# Redesigning a minibinder for a Bordetella phage tail protein

The target is a phage tail protein from Bordetella genomosp. 1, possibly a single domain of it.

Target sequence: MNTTVFFSATTGGFYPGAPYGKVGDEVEISAEQHATLIAGQASGRLIVLDERGFPVLGDPPPLSLAQQEQLRIVAVQQVLDTAARNQRYASLADAISYADESSVPRYQAEGLAFRAWRSRVWAHCHDVFDRVNAGTITMPSVATLISSLPALQLPQA

Starting binder: SIEEMRELLKKLEEFLENIDSMSDEEFKKIIPEVIPAMHKFYRYFQTEPGFQPEERKLFSKMQEILFEIQLKIEKR

The two are predicted to dock like this:
């Protein structure tokens, strides 16, 4: 069945002949264009307007610097927590919680080491992000940033 | 969030499943809730590209279901 479809770039809505939510910028497209646009969007492309104002598929814009920074923050936090779990703590925060408690000296010493390491890691990351935002370096890959982190220095057993 | 999208998708699927028994009044009560949510998700994807493939698939499915619902209402 060939149904006329209307598309609004403002709402992203696809509408049949009498749409609810119509805002007045709708353009007519074919049912085939409708299916193509939906499939392309589902696969990661954006719906954009061509020179005539008709919807077509475009590549998504690259991540913003803020988005790239957030991905690195998440990845670095996972490294910190994994290191703590390798020492049988539930998380980085758990490991650090032992720093101010002395009943088991090894736990306190490890807590202090994790606490210092956390500070050095984030100081390093924030310096990198500040330099990227200032334009003096390009954003390193996640792998490059992680390989550049200060090393954890645990006390001897 | 993806959980909000899954909840809305479930509502849309139930809506479509029951469309033949649904009155125009029931339809008019639901659509004002659905349309703003769909607009919110669309604008999110247009401004935050490169996010989760799963979210994009869910949104596209919701667009298809909503279009089918509107088409069925138009035809009755």
């Amino acid at each position: 069945m060939n149904t006329t479809v209307f598309f609004s770039a403002t709402t992203g809505g696809f509408y049949p002949g009498a749409p609810y939510g119509k805002v007045g910028d709708e353009v007519e497209i074919s049912a085939e264009q409708h299916a193509t646009l939906i499939a392309g969007q589902a696969s990661g492309r954006l719906i954009v307007l061509d020179e005539r104002g008709f919807p077509v598929l475009g590549d998504p814009p690259p991540l913003s610097l803020a988005q790239q920074e957030q991905l690195r923050i998440v990845a670095v936090q996972q490294v910190l927590d994994t290191a703590a779990r390798n020492q049988r703590y539930a998380s980085l925060a758990d490991a650090i919680s032992y720093a101010d408690e002395s009943s088991v000296p090894r736990y306190q010493a490890e807590g202090l080491a994790f606490r210092a390491w956390r500070s050095r890691v984030w100081a390093h990351c924030h310096d990198v992000f500040d330099r990227v935002n200032a334009g003096t370096i390009t954003m390193p890959s996640v792998a490059t940033l992680i390989s550049s982190l200060p090393a954890l220095q645990l006390p001897q057993a | 969030s993806i959980e909000e999208m899954r909840e809305l998708l479930k509502k849309l699927e139930e809506f479509l499943e029951n469309i033949d028994s649904m009155s125009d009044e029931e339809f008019k009560k639901i659509i004002p809730e659905v349309i703003p949510a769909m607009h919110k998700f669309y604008r999110y994807f247009q401004t935050e590209p490169g996010f989760q493939p799963e979210e994009r698939k869910l949104f596209s499915k919701m667009q298809e279901i909503l279009f089918e619902i509107q088409l069925k209402i138009e035809k009755r």

Every structure and binding effect described here was computationally predicted, not measured.

## Helices 2 and 3 of the binder

The first round combined I31→L in helix 2 with E64→Q in helix 3. I31 had no consistent target contact, while E64 rested against target I38. The variant was predicted to bind far less avidly than the starting design. No reliable pose emerged to explain why, and the starting binder remained the working design.

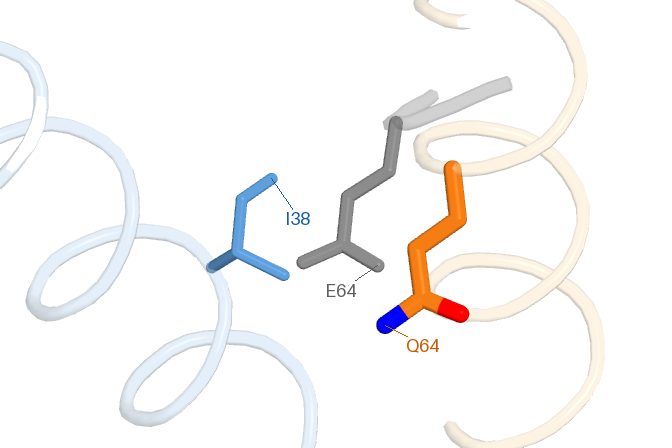
E64→Q beside target I38, with the old side chain gray, the new one orange and target residues blue. Dashes in these pictures mark polar contacts in a single prediction; the text follows the consensus of the predictions, so the two can differ.

Next came Y42→N and F67→Y. Y42 lay against target T11 and G12, and F67 nestled among target V5, F14, Y15, P16 and H34. The change seemed to hurt predicted binding badly, leaving the binder without a credible placement. Losing the ring at 42 or pushing a hydroxyl into that largely nonpolar pocket could each be responsible.

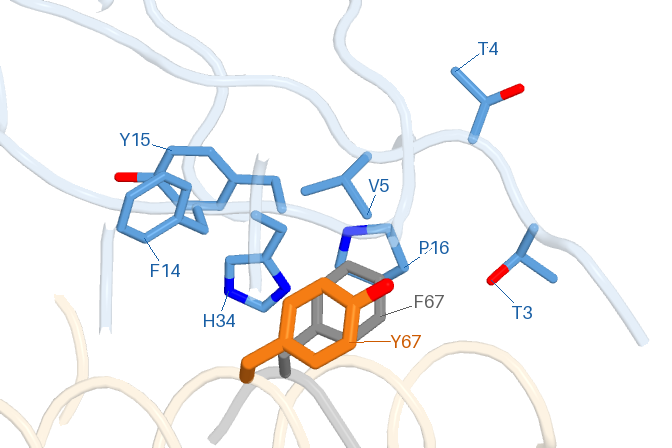
F67→Y among target V5, F14, Y15, P16 and H34.

Round three paired R56→H with Q63→H. R56 touched target G44, while Q63 lay against target F14 and I38 and hydrogen-bonded to Q41 and the G12 backbone. With these replacements, the modelled complex weakened sharply and had no dependable pose. A rigid imidazole may be unable to reproduce glutamine's bonding geometry.

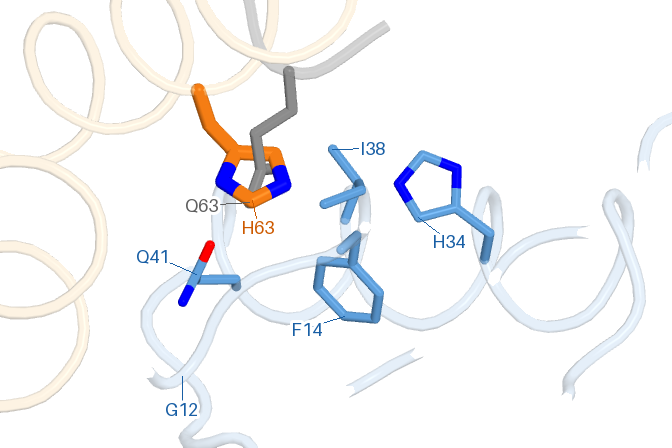
Q63→H near target G12, F14, I38 and Q41.

R43→H and F67→L altered an arginine that grazed target T10 and, again, the phenylalanine in the pocket. This variant was expected to bind far more weakly than the working design. Its pose was uncertain, but leucine, like tyrosine, may fit the pocket less well than phenylalanine.

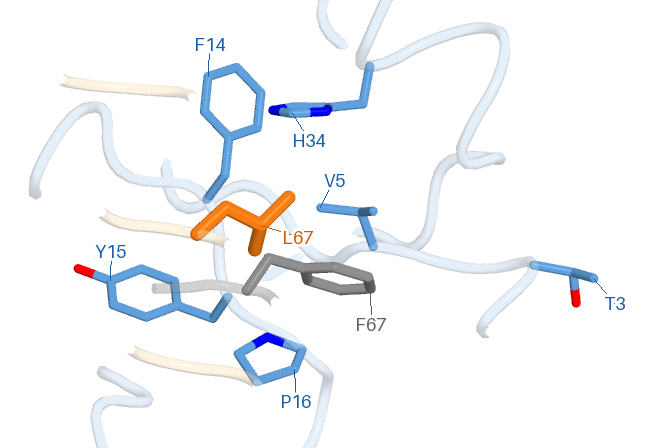
F67→L among target V5, F14, Y15, P16 and H34.

Q46→M and K57→Y involved marginal contacts, Q46 with target L46 and I47, and K57 with target A42. The pair seemed very damaging to predicted binding. No trustworthy pose resulted, and such light contacts do not explain the loss.

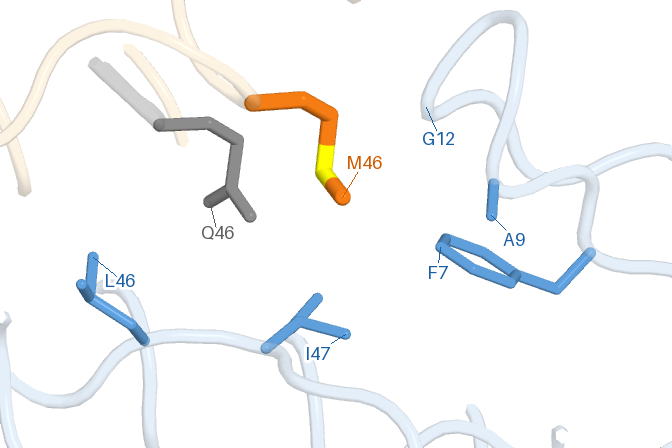
Q46→M near target L46 and I47.

Round six introduced H39→L and F59→H, whose original side chains met target T11 and Q41, respectively. The computed complex weakened and the binder shifted. H59 still reached target Q41, but L39 lost its contact. Binder Y42 traded target G12 for G13 and Y15, and binder I35 reached target Y20. Leucine may have fitted poorly against target T11.

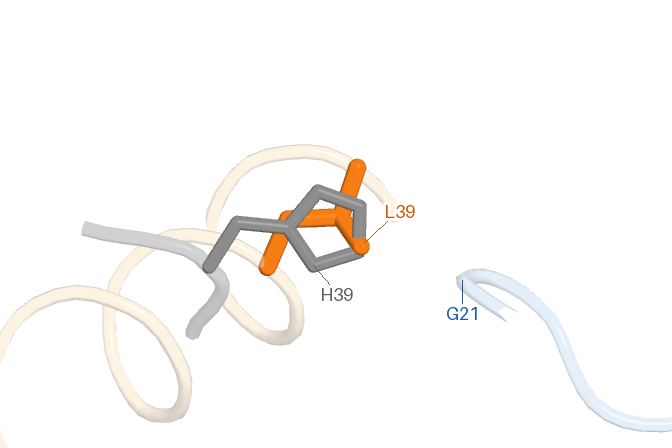
H39→L with target G21, the old binder superposed on the new pose.

## The connecting loop and its flanking helices

K28→I and P49→W changed a lysine that brushed target Y20 and a loop proline resting on target P60 and P61. Binding was predicted to be less avid. Neither new residue held a contact, although binder R56 gained a hydrogen bond to the target G44 backbone. Proline's compact ring may have suited the target's prolines better, or steadied the binder's loop.

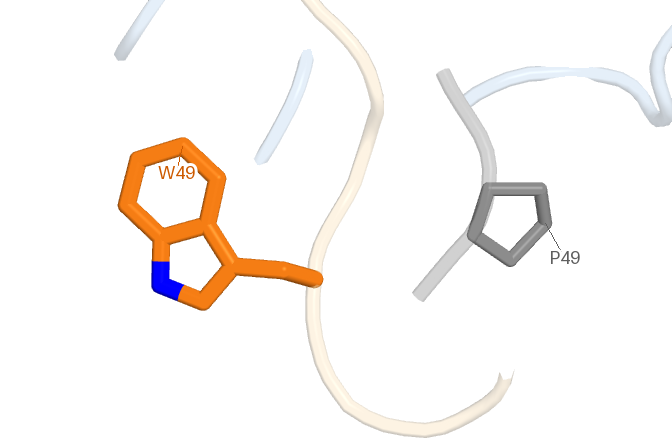
P49→W, the old binder superposed on the new pose, with no target residue close enough to draw.

Round eight combined F51→M and S60→K. F51 skimmed target Q67, while S60 sat against target A42, hydrogen-bonding to its backbone and to Q41. The change seemed to hurt greatly in the prediction, which offered no convincing pose. Lysine was probably too long for the serine's close-fitting site.

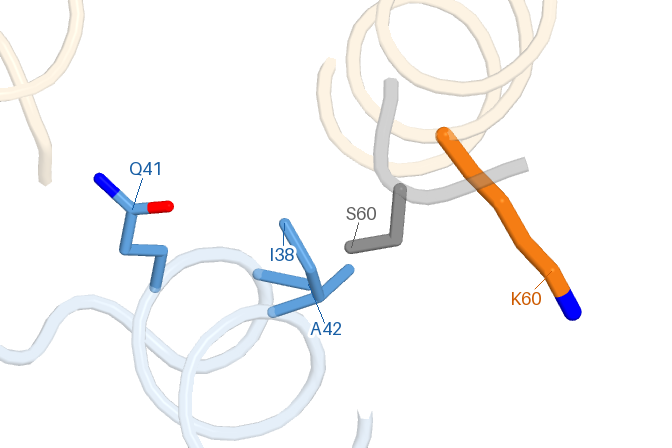
S60→K beside target I38, Q41 and A42.

Q63→V and K75→L replaced the glutamine bridging target G12 and Q41 and a lysine with no lasting contact. The modelled complex became much weaker, with no well-defined arrangement. Valine cannot form side-chain hydrogen bonds, so Q63 was again the likelier culprit. The working design was still the starting sequence.

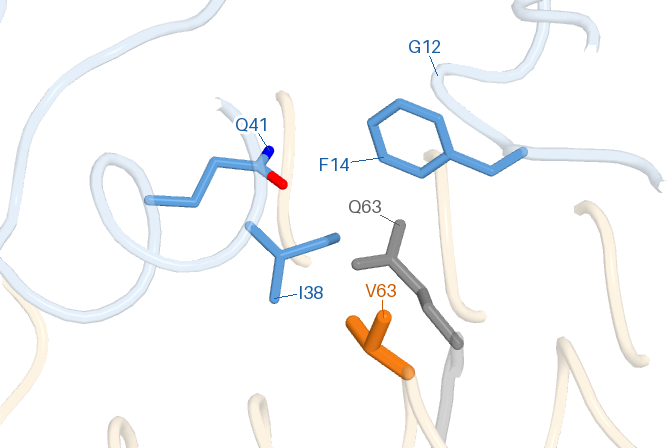
Q63→V near target G12, F14, I38 and Q41.

## Around target T11 and P16

Round ten brought H39→A, at the contact with target T11, and Q70→H, at a contact with target P16. The variant was predicted to bind more avidly and became the working design. A39 formed a backbone-to-backbone hydrogen bond with target T11, while H70 lay against target Y15, P16 and Y20 and bonded to the Y20 backbone. Binder I35 also reached target T11 and Y15, and binder Y42 reached target F7. Alanine may have allowed a closer approach than histidine or leucine, while the new ring at 70 suited its aromatic neighbours. Their contributions could not be separated.

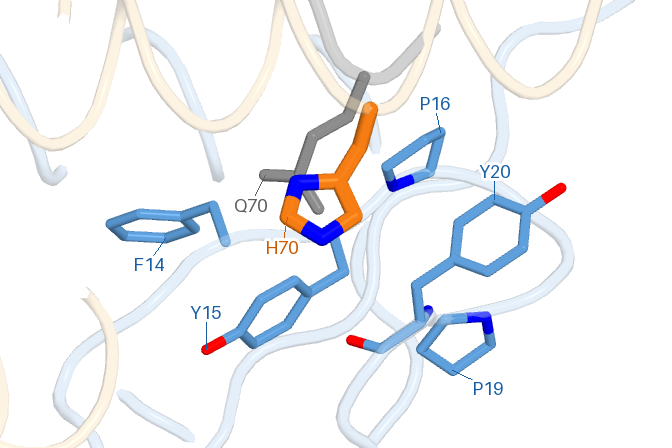
Q70→H beside target Y15, P16 and Y20.

P49→G and E74→M followed. P49 now rested on target P61, and E74 only skirted target P16, G17 and A18. The pair seemed to hurt predicted binding and was dropped. M74 settled against target P16 and G17, but G49 made only glancing contacts, and binder Y42 lost target F7. Removing the proline may have loosened the loop.

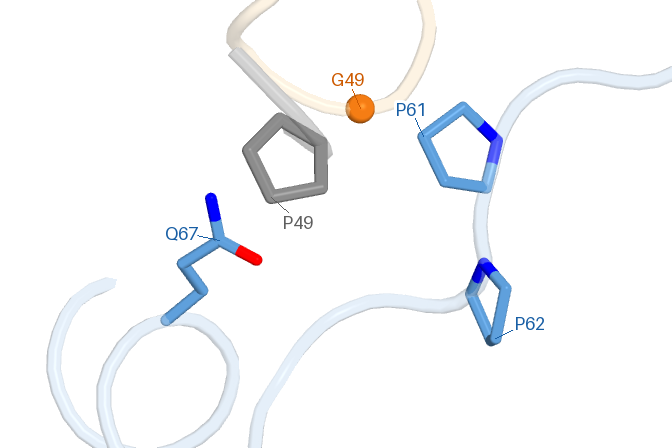
P49→G near target P61, P62 and Q67.

Round twelve tried M38→Y with S60→K. M38 lightly touched target T11 and G12, while S60 met target A42 and bonded to Q41. Owing to this pair, the computed complex weakened greatly. Y38 bonded to the target G12 backbone, and K60 lay against target I38 and A42 without the Q41 bond. Binder A39 and Y42 lost their bonds to the backbones of target T11 and I47. The extra bulk probably disturbed the close fit.

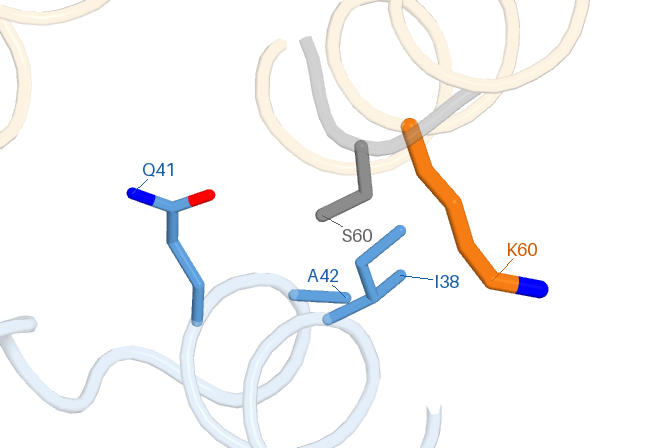
S60→K with target I38, Q41 and A42.

R56→K, at the contact with target G44, was then combined with E74→M, still at the fringe of target P16, G17 and A18. Binding was expected to be more avid, and both replacements entered the working design. K56 lay along target Q41 and G44 and bonded to the G44 backbone, while M74 contacted target P16 and A18. Methionine plausibly suited that nonpolar patch. Its opposite result alongside P49→G suggested that the accompanying replacement mattered.

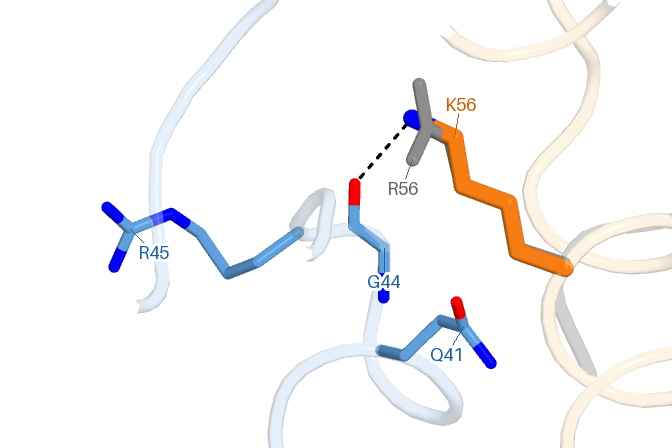
R56→K near target Q41, G44 and R45, the old binder superposed on the new pose.

## The target-facing side of helix 2

Round fourteen paired Y42→N with F51→N. Y42 now covered target F7, A9 and G12 and bonded to the I47 backbone, whereas F51 had no persistent contact. The change seemed to hurt predicted binding severely, and no reliable pose was found. Asparagine was probably too short to span the tyrosine's site.

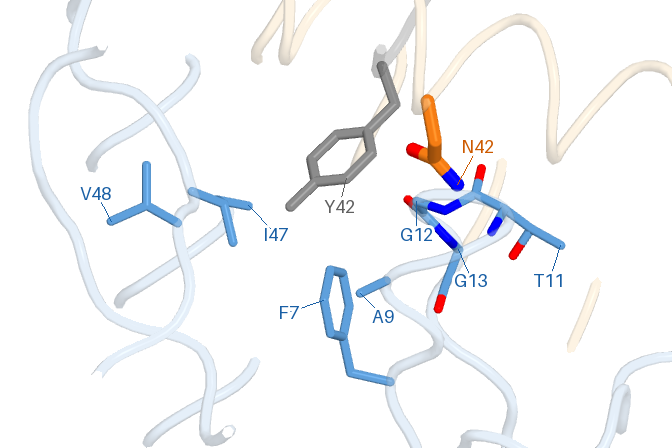
Y42→N near target F7, A9, G12 and I47, the variant superposed on the earlier pose.

F27→W and I31→E both lay by target Y20, which F27 leaned on and I31 only brushed. With these replacements, the modelled complex strengthened, and both were kept. Each new side chain merely grazed target Y20, and binder K28 lost its contact there, so the contacts do not explain the gain.

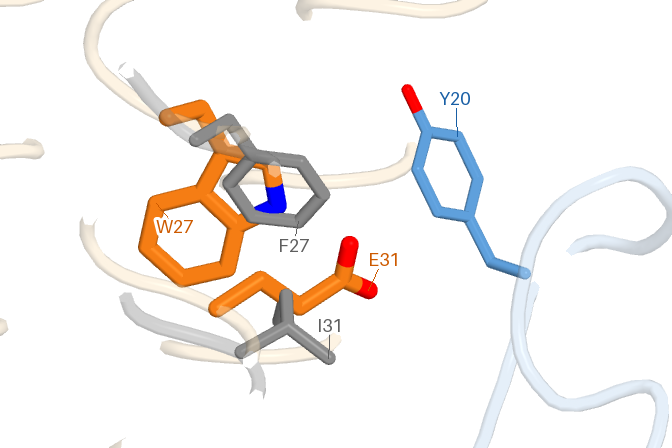
F27→W and I31→E beside target Y20.

Y42→N was also tested with L66→H. Y42 still spanned target F7 to I47, and L66 just reached target Y15. The variant was predicted to bind far less avidly and was discarded. H66 rested on target Y15, and N42 bonded to the backbones of target A9 and T10 but reached neither F7 nor I47. Binder A39 also lost its bond to target T11. The new bonds apparently could not make up for the ring's reach.

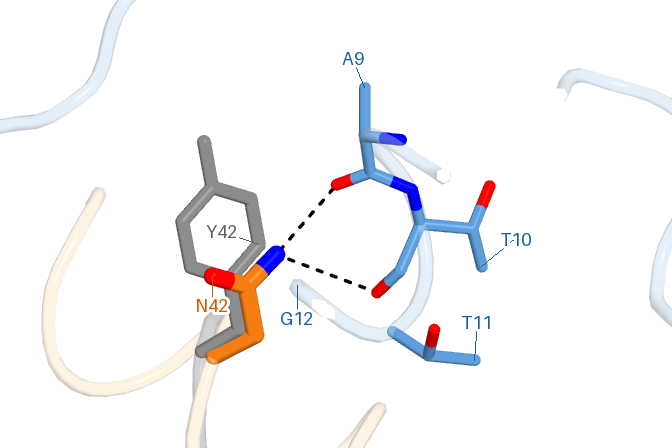
Y42→N with target A9, T10, T11 and G12, the old binder superposed on the new pose.

## The interface as a whole

The best design came from round fifteen and carried F27→W, I31→E, H39→A, R56→K, Q70→H and E74→M. It was predicted to bind far better than the start, with a confidently modelled interface.

Final binder: SIEEMRELLKKLEEFLENIDSMSDEEWKKIEPEVIPAMAKFYRYFQTEPGFQPEEKKLFSKMQEILFEIHLKIMKR

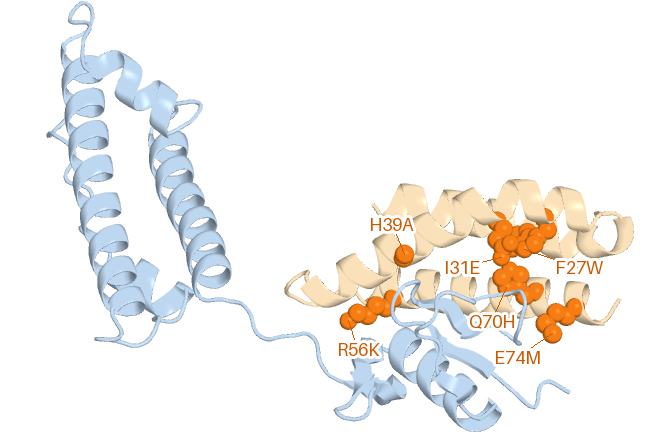
The final complex, with the target pale blue, the binder pale orange and the changed side chains as orange spheres.

Because replacements came in pairs, each position's preference is an inference. On binder helix 3, the predictions favor phenylalanine at 67 in the pocket around target F14 and P16, glutamine at 63 bridging target G12 and Q41, and a small hydrogen-bonding serine at 60. Lysine at 56 suits the target G44 backbone, while histidine at 70 and methionine at 74 cover target P16 and Y20.

On helix 2, they favor a small residue at 39, close to target T11, and tyrosine at 42, reaching target F7 and I47. Proline is preferred at 49 in the binder's loop. They argue against bulk at binder positions 38 and 60, leucine at 39, shortening Y42, and even conservative-looking replacements of Q63 or F67.